Engineer: The target is a RelE/ParE family toxin from a type II toxin-antitoxin system of Coriobacteriales. Its sequence is: MPAPRILPAAYEDILNIADYRIREVGPNSAETITNRLLDTSDLLEETPLIGPLHHDPALQSMGYRKLLCGHYVCIYRIVDDIPIVYRVFHESQNYTADFLWEM

The binder is a nanobody, which starts as: QVQLVETGGGLVQPGGSLRLSCTASGFNFSRYAMNWVRQAPGKGLEWLSGISRKGGYISYADSVKGRFTISRDNAKNTLYLQMNSLQPDDTAVYFCARDLSGLISGSVSSLYYWGQGTQVTVSS

This is the structural model for those sequences.
């Protein structure tokens, strides 16, 4: 399987998470969470279907899956056999409406 | 303990070329994005280039785009900077710096692990 592709918006989400962790906890916390997020996304190379289809009916119908990493969720789907990570949200965010609006 | 050691600096004439190397130890090199940064005499730090952990993403500052090429060899724990068409304004101490993660932050303020630097002097 091809390596997962992280879209620019997801890349920016991860960098913003790192920045938040630097401010609120410290650089070691930022390092830990970003490495976990990247390790989690790497799982998609070997096991692209590891994340279940998203529970929201609109996202599910479009093939979006979610993969949990601690308190964060990676929103992805398979396009032409490539796992594509679209966004990374905190689990407490009310992201479904906003994500659908952006599409 | 993260250790980064830069080599390959020196004196070169304008228009010349140099290749810098940075050897890493004390951490898993292949998990982190790496960066080159320089500091000209009397000036602040200037981020030049970064390369993602697997080499799939590369970014350059406008000031060096087209003249400098970053690369890495994860089997040798080594980062490289090929510098071509050097001009006197490229005179600086060049630093290798490890990013916080496998992604390029693109900012000097996010770089916490630095080498000692290597001097590059471009002069006739």
């Amino acid at each position: 399987m091809p390596a997962p592709r992280i879209l620019p918006a997801a890349y920016e989400d991860i960098l913003n998470i790192a920045d938040y962790r630097i401010r609120e906890v410290g650089p070691n916390s930022a390092e830990t969470i970003t490495n976990r997020l990247l390790d989690t996304s790497d799982l998609l190379e070997e096991t692209p279907l590891i994340g279940p289809l998203h529970h929201d009916p609109a996202l599910q119908s479009m093939g979006y899956r979610k993969l949990l990493c601690g308190h964060y969720v990676c929103i992805y789907r398979i396009v032409d056999d490539i796992p594509i990570v679209y966004r990374v949200f905190h689990e407490s965010q009310n992201y479904t409406a906003d994500f659908l609006w952006e599409m | 303990q993260v250790q980064l050691v830069e080599t390959g600096g020196g004196l070169v004439q304008p228009g010349g070329s140099l290749r810098l190397s940075c050897t890493a130890s004390g951490f898993n090199f292949s998990r982190y994005a790496m960066n080159w940064v320089r500091q000209a005499p009397g000036k602040g730090l200037e981020w030049l280039s970064g390369i993602s952990r697997k080499g799939g993403y590369i970014s350059y500052a406008d000031s060096v785009k087209g003249r400098f090429t970053i690369s890495r060899d994860n089997a040798k724990n080594t980062l490289y900077l090929q510098m071509n068409s050097l001009q006197p304004d490229d005179t600086a101490v060049y630093f290798c710096a490890r990013d916080l993660s496998g992604l390029i932050s693109g900012s000097v303020s996010s770089l916490y692990y630095w080498g000692q630097g290597t001097q590059v002097t471009v002069s006739s």

Where does it sit?

Analyst: On a helical surface, where the target's Tyr11, Ile14, Leu15, Ala18 and Leu38 offer hydrophobic contacts, alongside polar Thr34 and Asn35 and acidic Glu31, Asp39 and Asp42. Numbering is sequential along each chain and follows no antibody scheme. All structures and binding effects here are computed, with no experimental measurement behind them.

Engineer: How does the nanobody fare with Ser101→Gly and Leu103→Phe, both in CDR3?

Analyst: Ser101 rests against the target's Thr34, and Leu103 against its Tyr11, Ile14 and Leu38. The pair is predicted to be deleterious relative to the start. The mutant has no reliable placement on the target, so there are no contacts to tell us which swap is responsible.

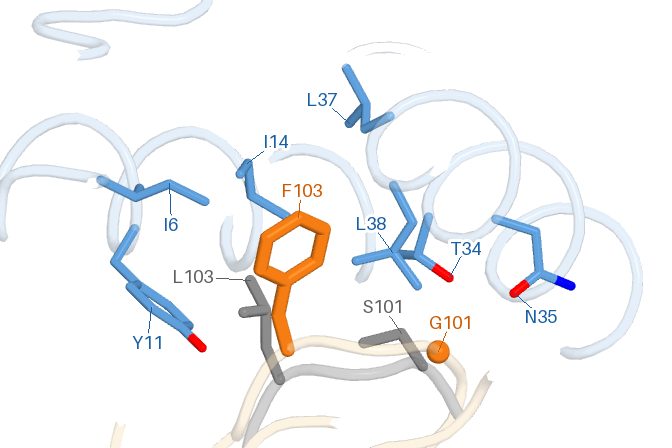
Leu103→Phe and Ser101→Gly, with old side chains in gray, new ones in orange, and target residues including Tyr11, Thr34 and Leu38 in blue. These views use one predicted model apiece and draw its polar contacts as dashes; a bond that most other predictions lack is treated as absent in the text.

Engineer: What about Lys54→His with Leu100→Arg?

Analyst: Lys54 in CDR2 forms a salt bridge with the target's Asp42, while Leu100 in CDR3 lies against its Ile22. Predicted binding is weaker, and the pose is uncertain. Histidine is mostly uncharged and arginine brings charge to a nonpolar contact, so either could contribute.

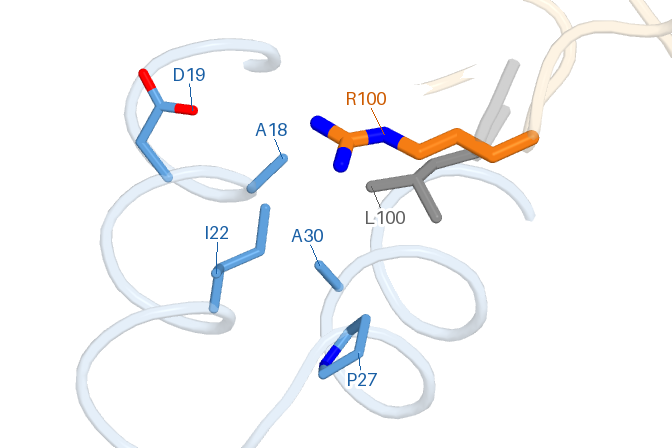
Leu100→Arg, with target residues Ala18, Asp19, Ile22 and Pro27.

Engineer: And Leu100→Arg paired with Tyr57→Arg?

Analyst: Leu100 has the same contact with the target's Ile22, and Tyr57 in CDR2 only grazes its Ile6. This mutant is less likely to bind, by the model, and again cannot be placed reliably. Suspicion falls on the shared Arg100, though neither mutant isolates it.

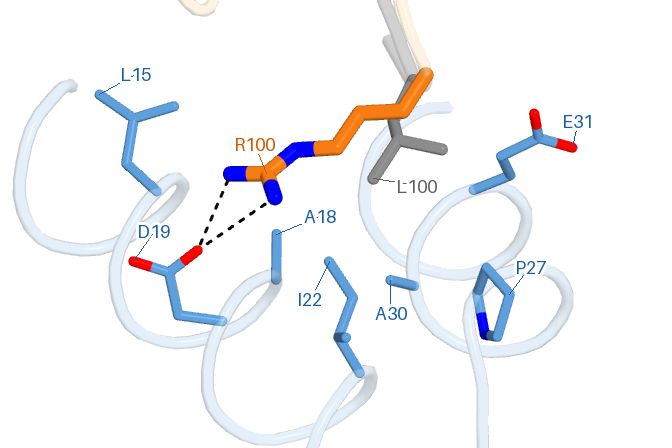
Leu100→Arg, with target residues Ile22, Pro27, Ala30 and Glu31.

Engineer: What do Leu103→Asn and Ile104→Asp do?

Analyst: Leu103 sits among the target's Tyr11, Ile14 and Leu38, and the backbone of Ile104 hydrogen-bonds to that tyrosine. Together the swaps are predicted to be deleterious, so the start remains the running best. No dependable pose emerges, but two polar side chains plausibly suit this hydrophobic patch poorly.

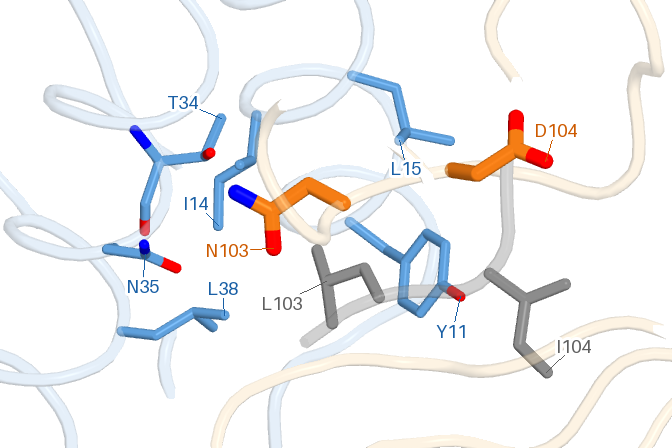
Leu103→Asn and Ile104→Asp, overlaid on the earlier pose, with target residues Tyr11, Ile14 and Leu38.

Engineer: How about Ser105→Tyr and Ser110→Thr?

Analyst: Both are in CDR3, where Ser105 brushes the target's Leu15 and Ser110 has no consistent partner. Predicted binding is stronger, and this becomes the running best. Tyr105 packs against the target's Leu15 and Ala18, while Thr110 just reaches its Ile22. The nanobody's Tyr57 and Leu103 gain packing on target Tyr11 and Leu15 respectively, though its Tyr32 loses a hydrogen bond to target Asn35. The new ring covering nonpolar surface is the likelier explanation, but the swaps are not separated.

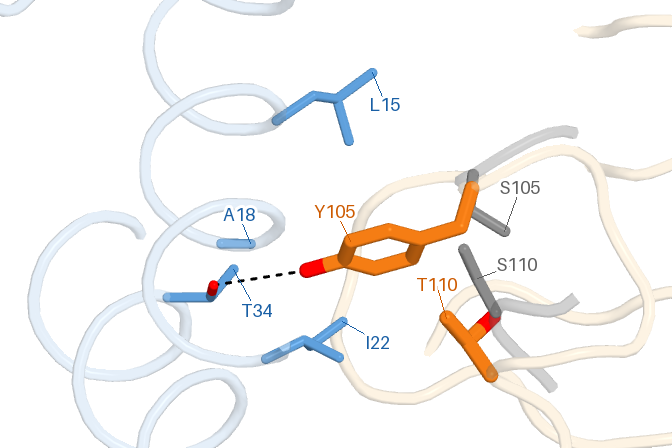
Ser105→Tyr and Ser110→Thr, with target residues Leu15, Ala18, Ile22 and Thr34.

Engineer: On that background, what does Ser101→Gly do alone?

Analyst: Ser101 leans on the target's Thr34. The swap is predicted to be neutral and is not kept. Glycine only skims the target's Glu31, Thr34 and Asn35. However, the nanobody's Gly102 backbone gains a hydrogen bond to Asn35, and its Arg53 gains bonds to target Asp39 and the Leu38 backbone, which may offset the lost packing.

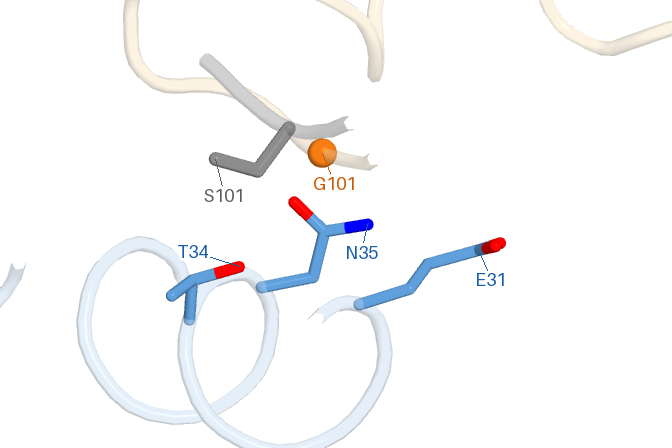
Ser101→Gly, with target residues Glu31, Thr34 and Asn35.

Engineer: What happens with Arg53→Tyr and Ile104→Pro?

Analyst: Arg53 in CDR2 lies against the target's Leu38 and forms a salt bridge with its Asp42. Ile104 has its backbone bond to target Tyr11. The pair is predicted to be beneficial, and both carry forward. Tyr53 keeps the Leu38 packing and hydrogen-bonds to Asp42, while Pro104 gives up the backbone bond and grazes target Leu15.

The nanobody's Tyr57 gains packing on target Leu15 but loses a bond to the target's Ile6 backbone. Its Ser101 now packs against target Glu31, as its Tyr32 and Arg98 lose their bonds to that glutamate. Better packing or a loop stiffened by proline may outweigh those losses, though neither swap can be credited alone.

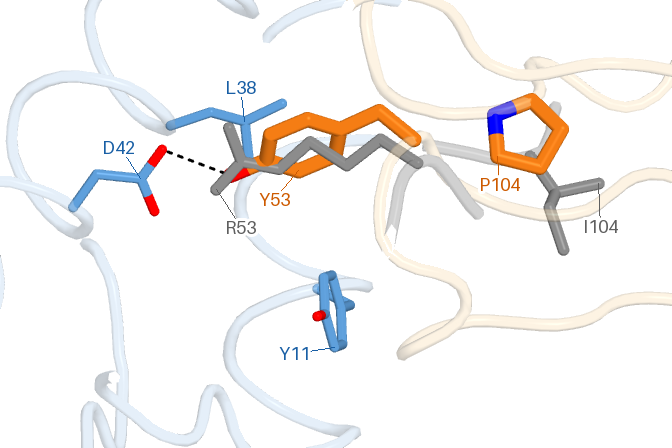
Arg53→Tyr and Ile104→Pro, with target residues Tyr11, Leu38 and Asp42.

Engineer: And Arg31→Ser with Tyr53→Trp?

Analyst: Arg31 in CDR1 forms a salt bridge with the target's Asp39, and Tyr53 engages its Leu38 and Asp42. Predicted binding is weaker than for the running best. Ser31 has no lasting contact, and Trp53 keeps only the Leu38 packing. Two links to the acidic residues disappear, and either loss could matter.

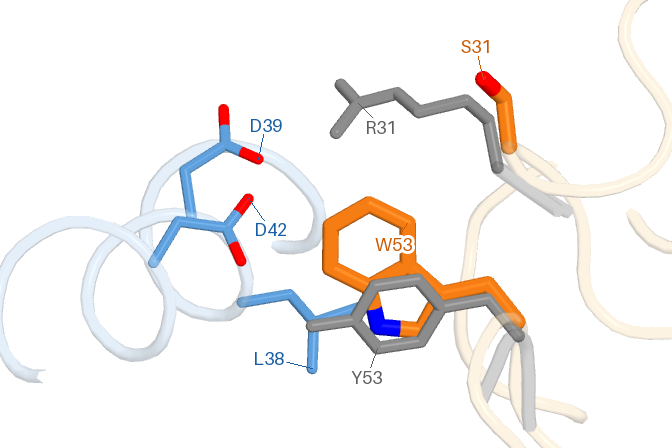
Tyr53→Trp and Arg31→Ser, with target residues Leu38, Asp39 and Asp42.

Engineer: What of Tyr53→Lys with Leu103→Val?

Analyst: Tyr53 has those same partners, and Leu103 now touches the target's Tyr11, Ile14, Leu15, Thr34 and Leu38. By the model, this mutant is far less likely to bind. Lys53 forms a salt bridge with target Asp42 but leaves Leu38, and the shorter Val103 misses Ile14 and Thr34. The nanobody's Ser101 also loses its packing on target Glu31. The salt bridge apparently cannot repay so much lost packing.

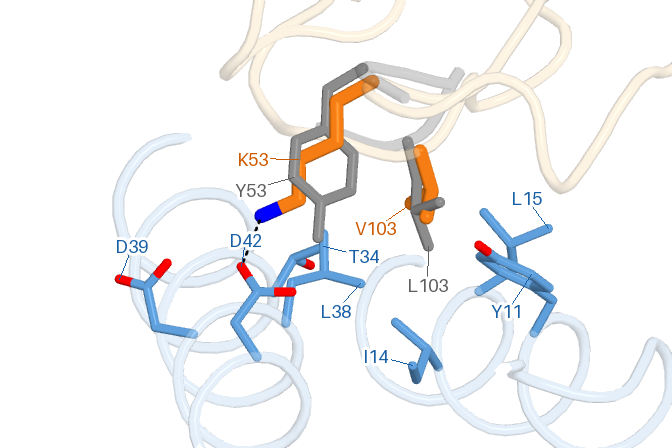
Leu103→Val and Tyr53→Lys, with target residues Ile14, Thr34, Leu38 and Asp42.

Engineer: How does Tyr112→Glu fare?

Analyst: Tyr112 in CDR3 makes only glancing contact with the target's Pro27. The swap is predicted to be beneficial and joins the running best. Glu112 has no consistent target partner, so the contacts do not explain the gain.

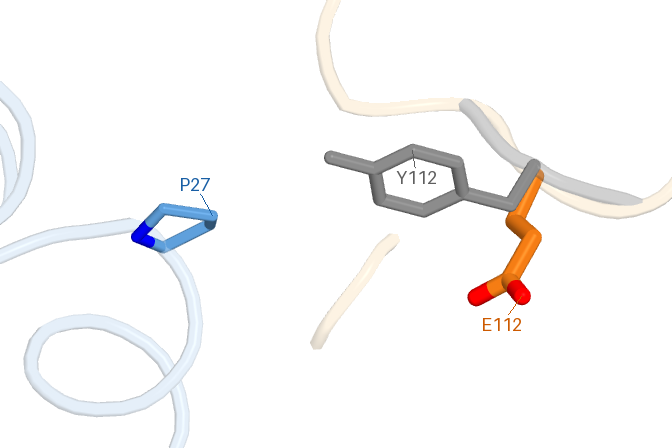
Tyr112→Glu, with target residue Pro27.

Engineer: What about Leu100→Asp?

Analyst: Leu100 now rests on the target's Pro27. Predicted binding is much weaker, with no trustworthy pose. As with the earlier arginine mutants, a charged group seems a poor replacement at this nonpolar contact, and here the swap stands alone.

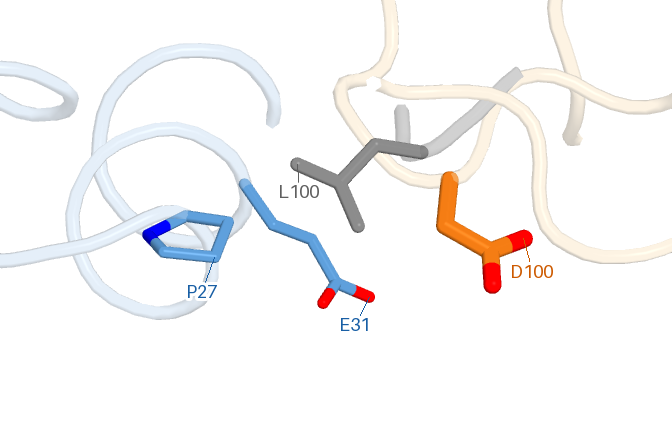
Leu100→Asp, overlaid on the earlier pose, with target residues Pro27 and Glu31.

Engineer: And Ser101→Gly together with Tyr105→Ser?

Analyst: Ser101 packs against the target's Glu31 and Thr34. Tyr105 covers the target's Leu15 and Ala18, and now also hydrogen-bonds to its Thr34 and Ala30 backbone. The pair is predicted to be strongly deleterious. Gly101 only brushes target Glu31 and Asn35, and Ser105 holds nothing steadily. Both lose contacts, so either could account for the drop.

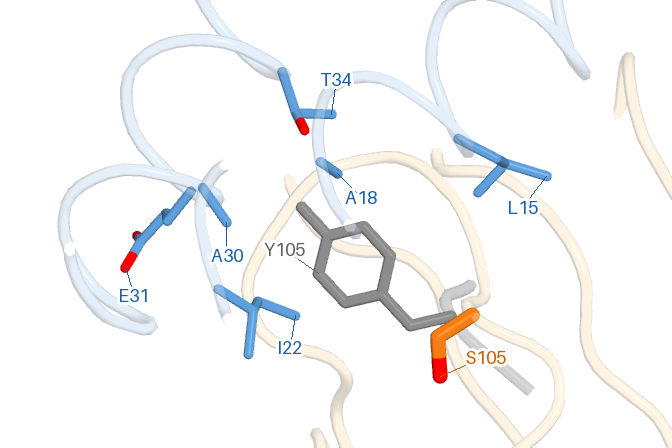
Tyr105→Ser, with target residues Leu15, Ala18, Ala30 and Thr34.

Engineer: What does Lys54→Trp do?

Analyst: Lys54 pairs with the target's Asp42. The mutant is much less likely to bind, by the model, and its placement is unreliable. Tryptophan cannot form that salt bridge, and its bulk may also be hard to accommodate.

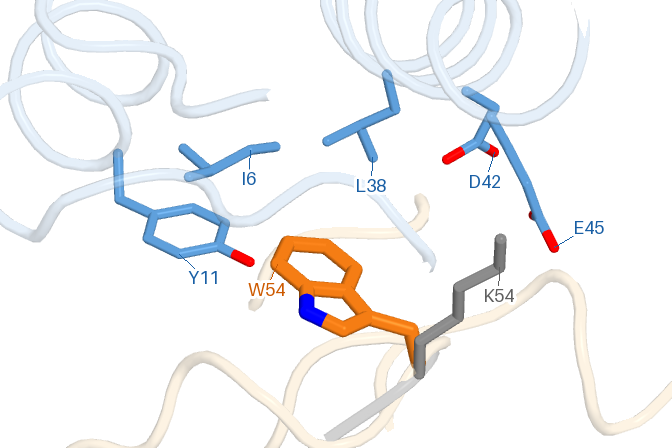
Lys54→Trp, overlaid on the earlier pose, with target residues Leu38, Asp42 and Glu45.

Engineer: How does Ser101→Gly alone fare on the present running best?

Analyst: Ser101 sits against the target's Glu31 and Thr34. This time predicted binding is far weaker. Glycine merely skims target Glu31 and Asn35, and the nanobody's Tyr105 loses its bond to the target's Ala30 backbone. Unlike the earlier neutral case, no new contacts compensate. The serine may matter more now that the nanobody's Tyr32 and Arg98 no longer hold Glu31. A swap's effect can depend on its background.

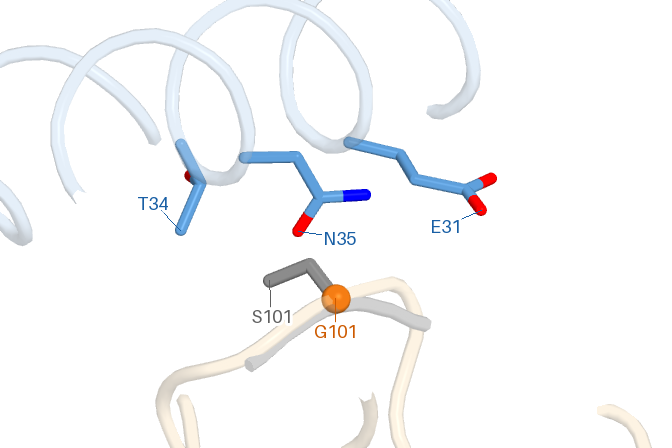
Ser101→Gly, with target residues Glu31, Thr34 and Asn35.

Engineer: What about Leu103→Ile?

Analyst: Leu103 nestles among the target's Tyr11, Ile14, Leu15, Thr34 and Leu38. The swap is predicted to be deleterious. Isoleucine keeps all those partners, but the nanobody's Gly102 loses its hydrogen bond to target Asn35, and its Tyr105 the one to target Ala30. Branching closer to the backbone may nudge the neighboring loop out of position.

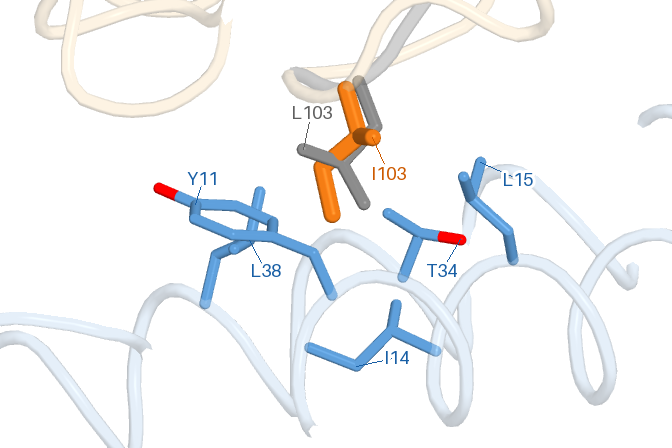
Leu103→Ile, with target residues Tyr11, Ile14, Leu15, Thr34 and Leu38.

Engineer: And Tyr105→Ile?

Analyst: Tyr105 packs against the target's Leu15 and Ala18 and bonds to its Ala30 and Thr34. Predicted binding is much weaker. Isoleucine trades all of that for contact with target Ile22, suggesting that hydrophobicity alone is insufficient here.

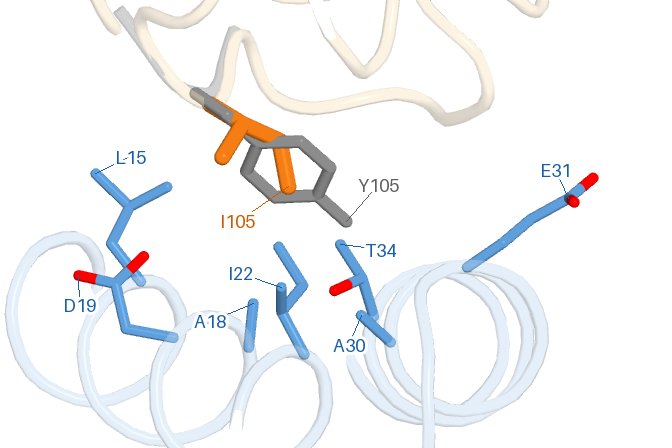
Tyr105→Ile, with target residues Leu15, Ala18, Ile22 and Thr34.

Engineer: What happens with Tyr57→Arg and Tyr105→Phe?

Analyst: Tyr57 lies on the target's Tyr11 and Leu15 and hydrogen-bonds to its Glu12, while Tyr105 has the contacts just described. The combination is predicted to be strongly deleterious, and the pose shifts. Arg57 keeps the packing and forms a salt bridge with Glu12. Phe105 touches target Ala18 and Ile22 but makes neither hydrogen bond. Its missing hydroxyl is a plausible cause, although Arg57 may contribute.

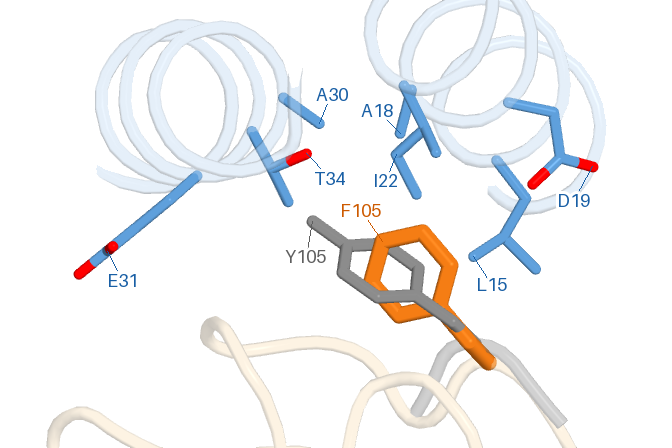
Tyr105→Phe, with target residues Ala18, Ile22, Ala30 and Thr34.

Engineer: How about Pro104→Leu?

Analyst: Pro104 only brushes the target's Leu15. By the model, the mutant is far less likely to bind. Leu104 restores the backbone bond to target Tyr11, and the nanobody's Arg31, Tyr32 and Tyr57 gain polar contacts. Yet Tyr57 loses its packing on target Leu15, and the nanobody's Ser101 on target Glu31 and Thr34. Proline probably acts by shaping the loop to support that packing.

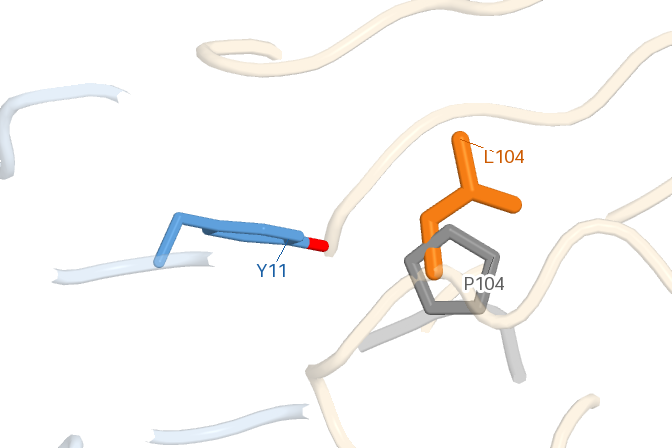
Pro104→Leu, with target residue Tyr11.

Engineer: What does Tyr57→Gln do?

Analyst: Tyr57 spans the target's Tyr11 and Leu15 and bonds to its Glu12. Predicted binding is far weaker. Glutamine keeps Tyr11 and bonds to the target's Ile6 backbone, but loses Leu15 and Glu12. The nanobody's Gly102 and Tyr105 also lose their bonds to target Asn35 and Ala30, so the ring may help seat the wider interface.

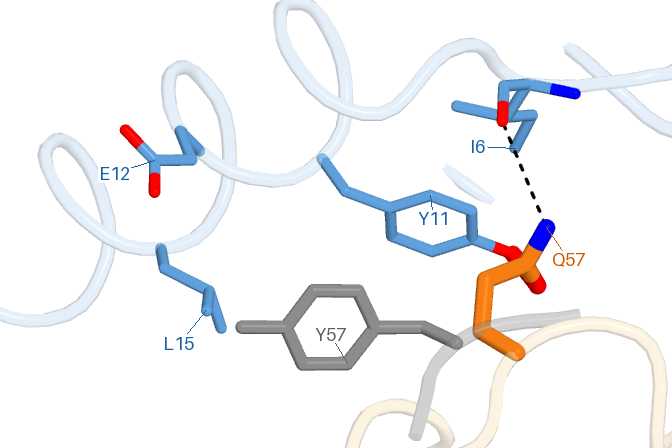
Tyr57→Gln, with target residues Ile6, Tyr11, Glu12 and Leu15.

Engineer: Which design is best overall?

Analyst: The one carrying Arg53→Tyr, Ile104→Pro, Ser105→Tyr, Ser110→Thr and Tyr112→Glu. Its predicted binding is far stronger than the start's, with moderate confidence in the modelled interface. Its sequence is: QVQLVETGGGLVQPGGSLRLSCTASGFNFSRYAMNWVRQAPGKGLEWLSGISYKGGYISYADSVKGRFTISRDNAKNTLYLQMNSLQPDDTAVYFCARDLSGLPYGSVSTLEYWGQGTQVTVSS

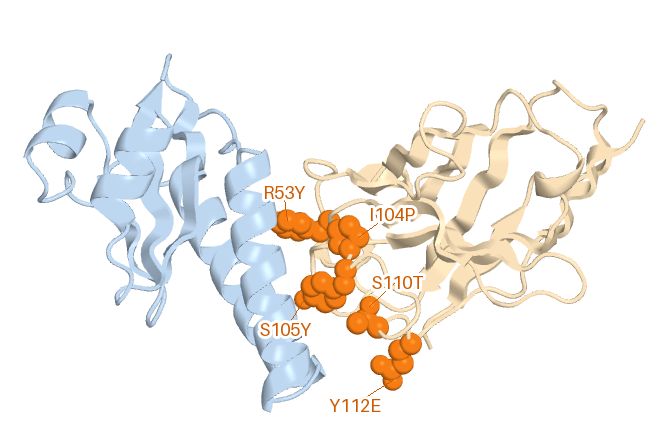
The final complex, with the target in pale blue, the binder in pale orange, and side chains that differ from the start as orange spheres.

Engineer: So what does this target want from a binder?

Analyst: The predictions favor close packing on its helices, secured by hydrogen bonds. In CDR3, that means Leu103 in the patch around target Tyr11 and Leu38, and Tyr105 covering target Leu15 and Ala18 while bonding to Ala30 and Thr34. Around them, the predictions favor a nonpolar Leu100, Ser101 against target Glu31 and Thr34, and Pro104, probably for loop shape. Glu112 is also favored, for unclear reasons.

In the other loops, Tyr53 and Tyr57 each combine packing with a hydrogen bond to a target carboxylate, while positively charged Arg31 and Lys54 meet target Asp39 and Asp42. The evidence for Arg31 and Tyr53 comes only from paired swaps.

The predictions disfavor charge at binder position 100, tryptophan at 54, glycine at 101 in the final background, and even the modest change to isoleucine at 103. They also warn against giving up the tyrosines at 57 and 105, or trading established packing for extra polar bonds.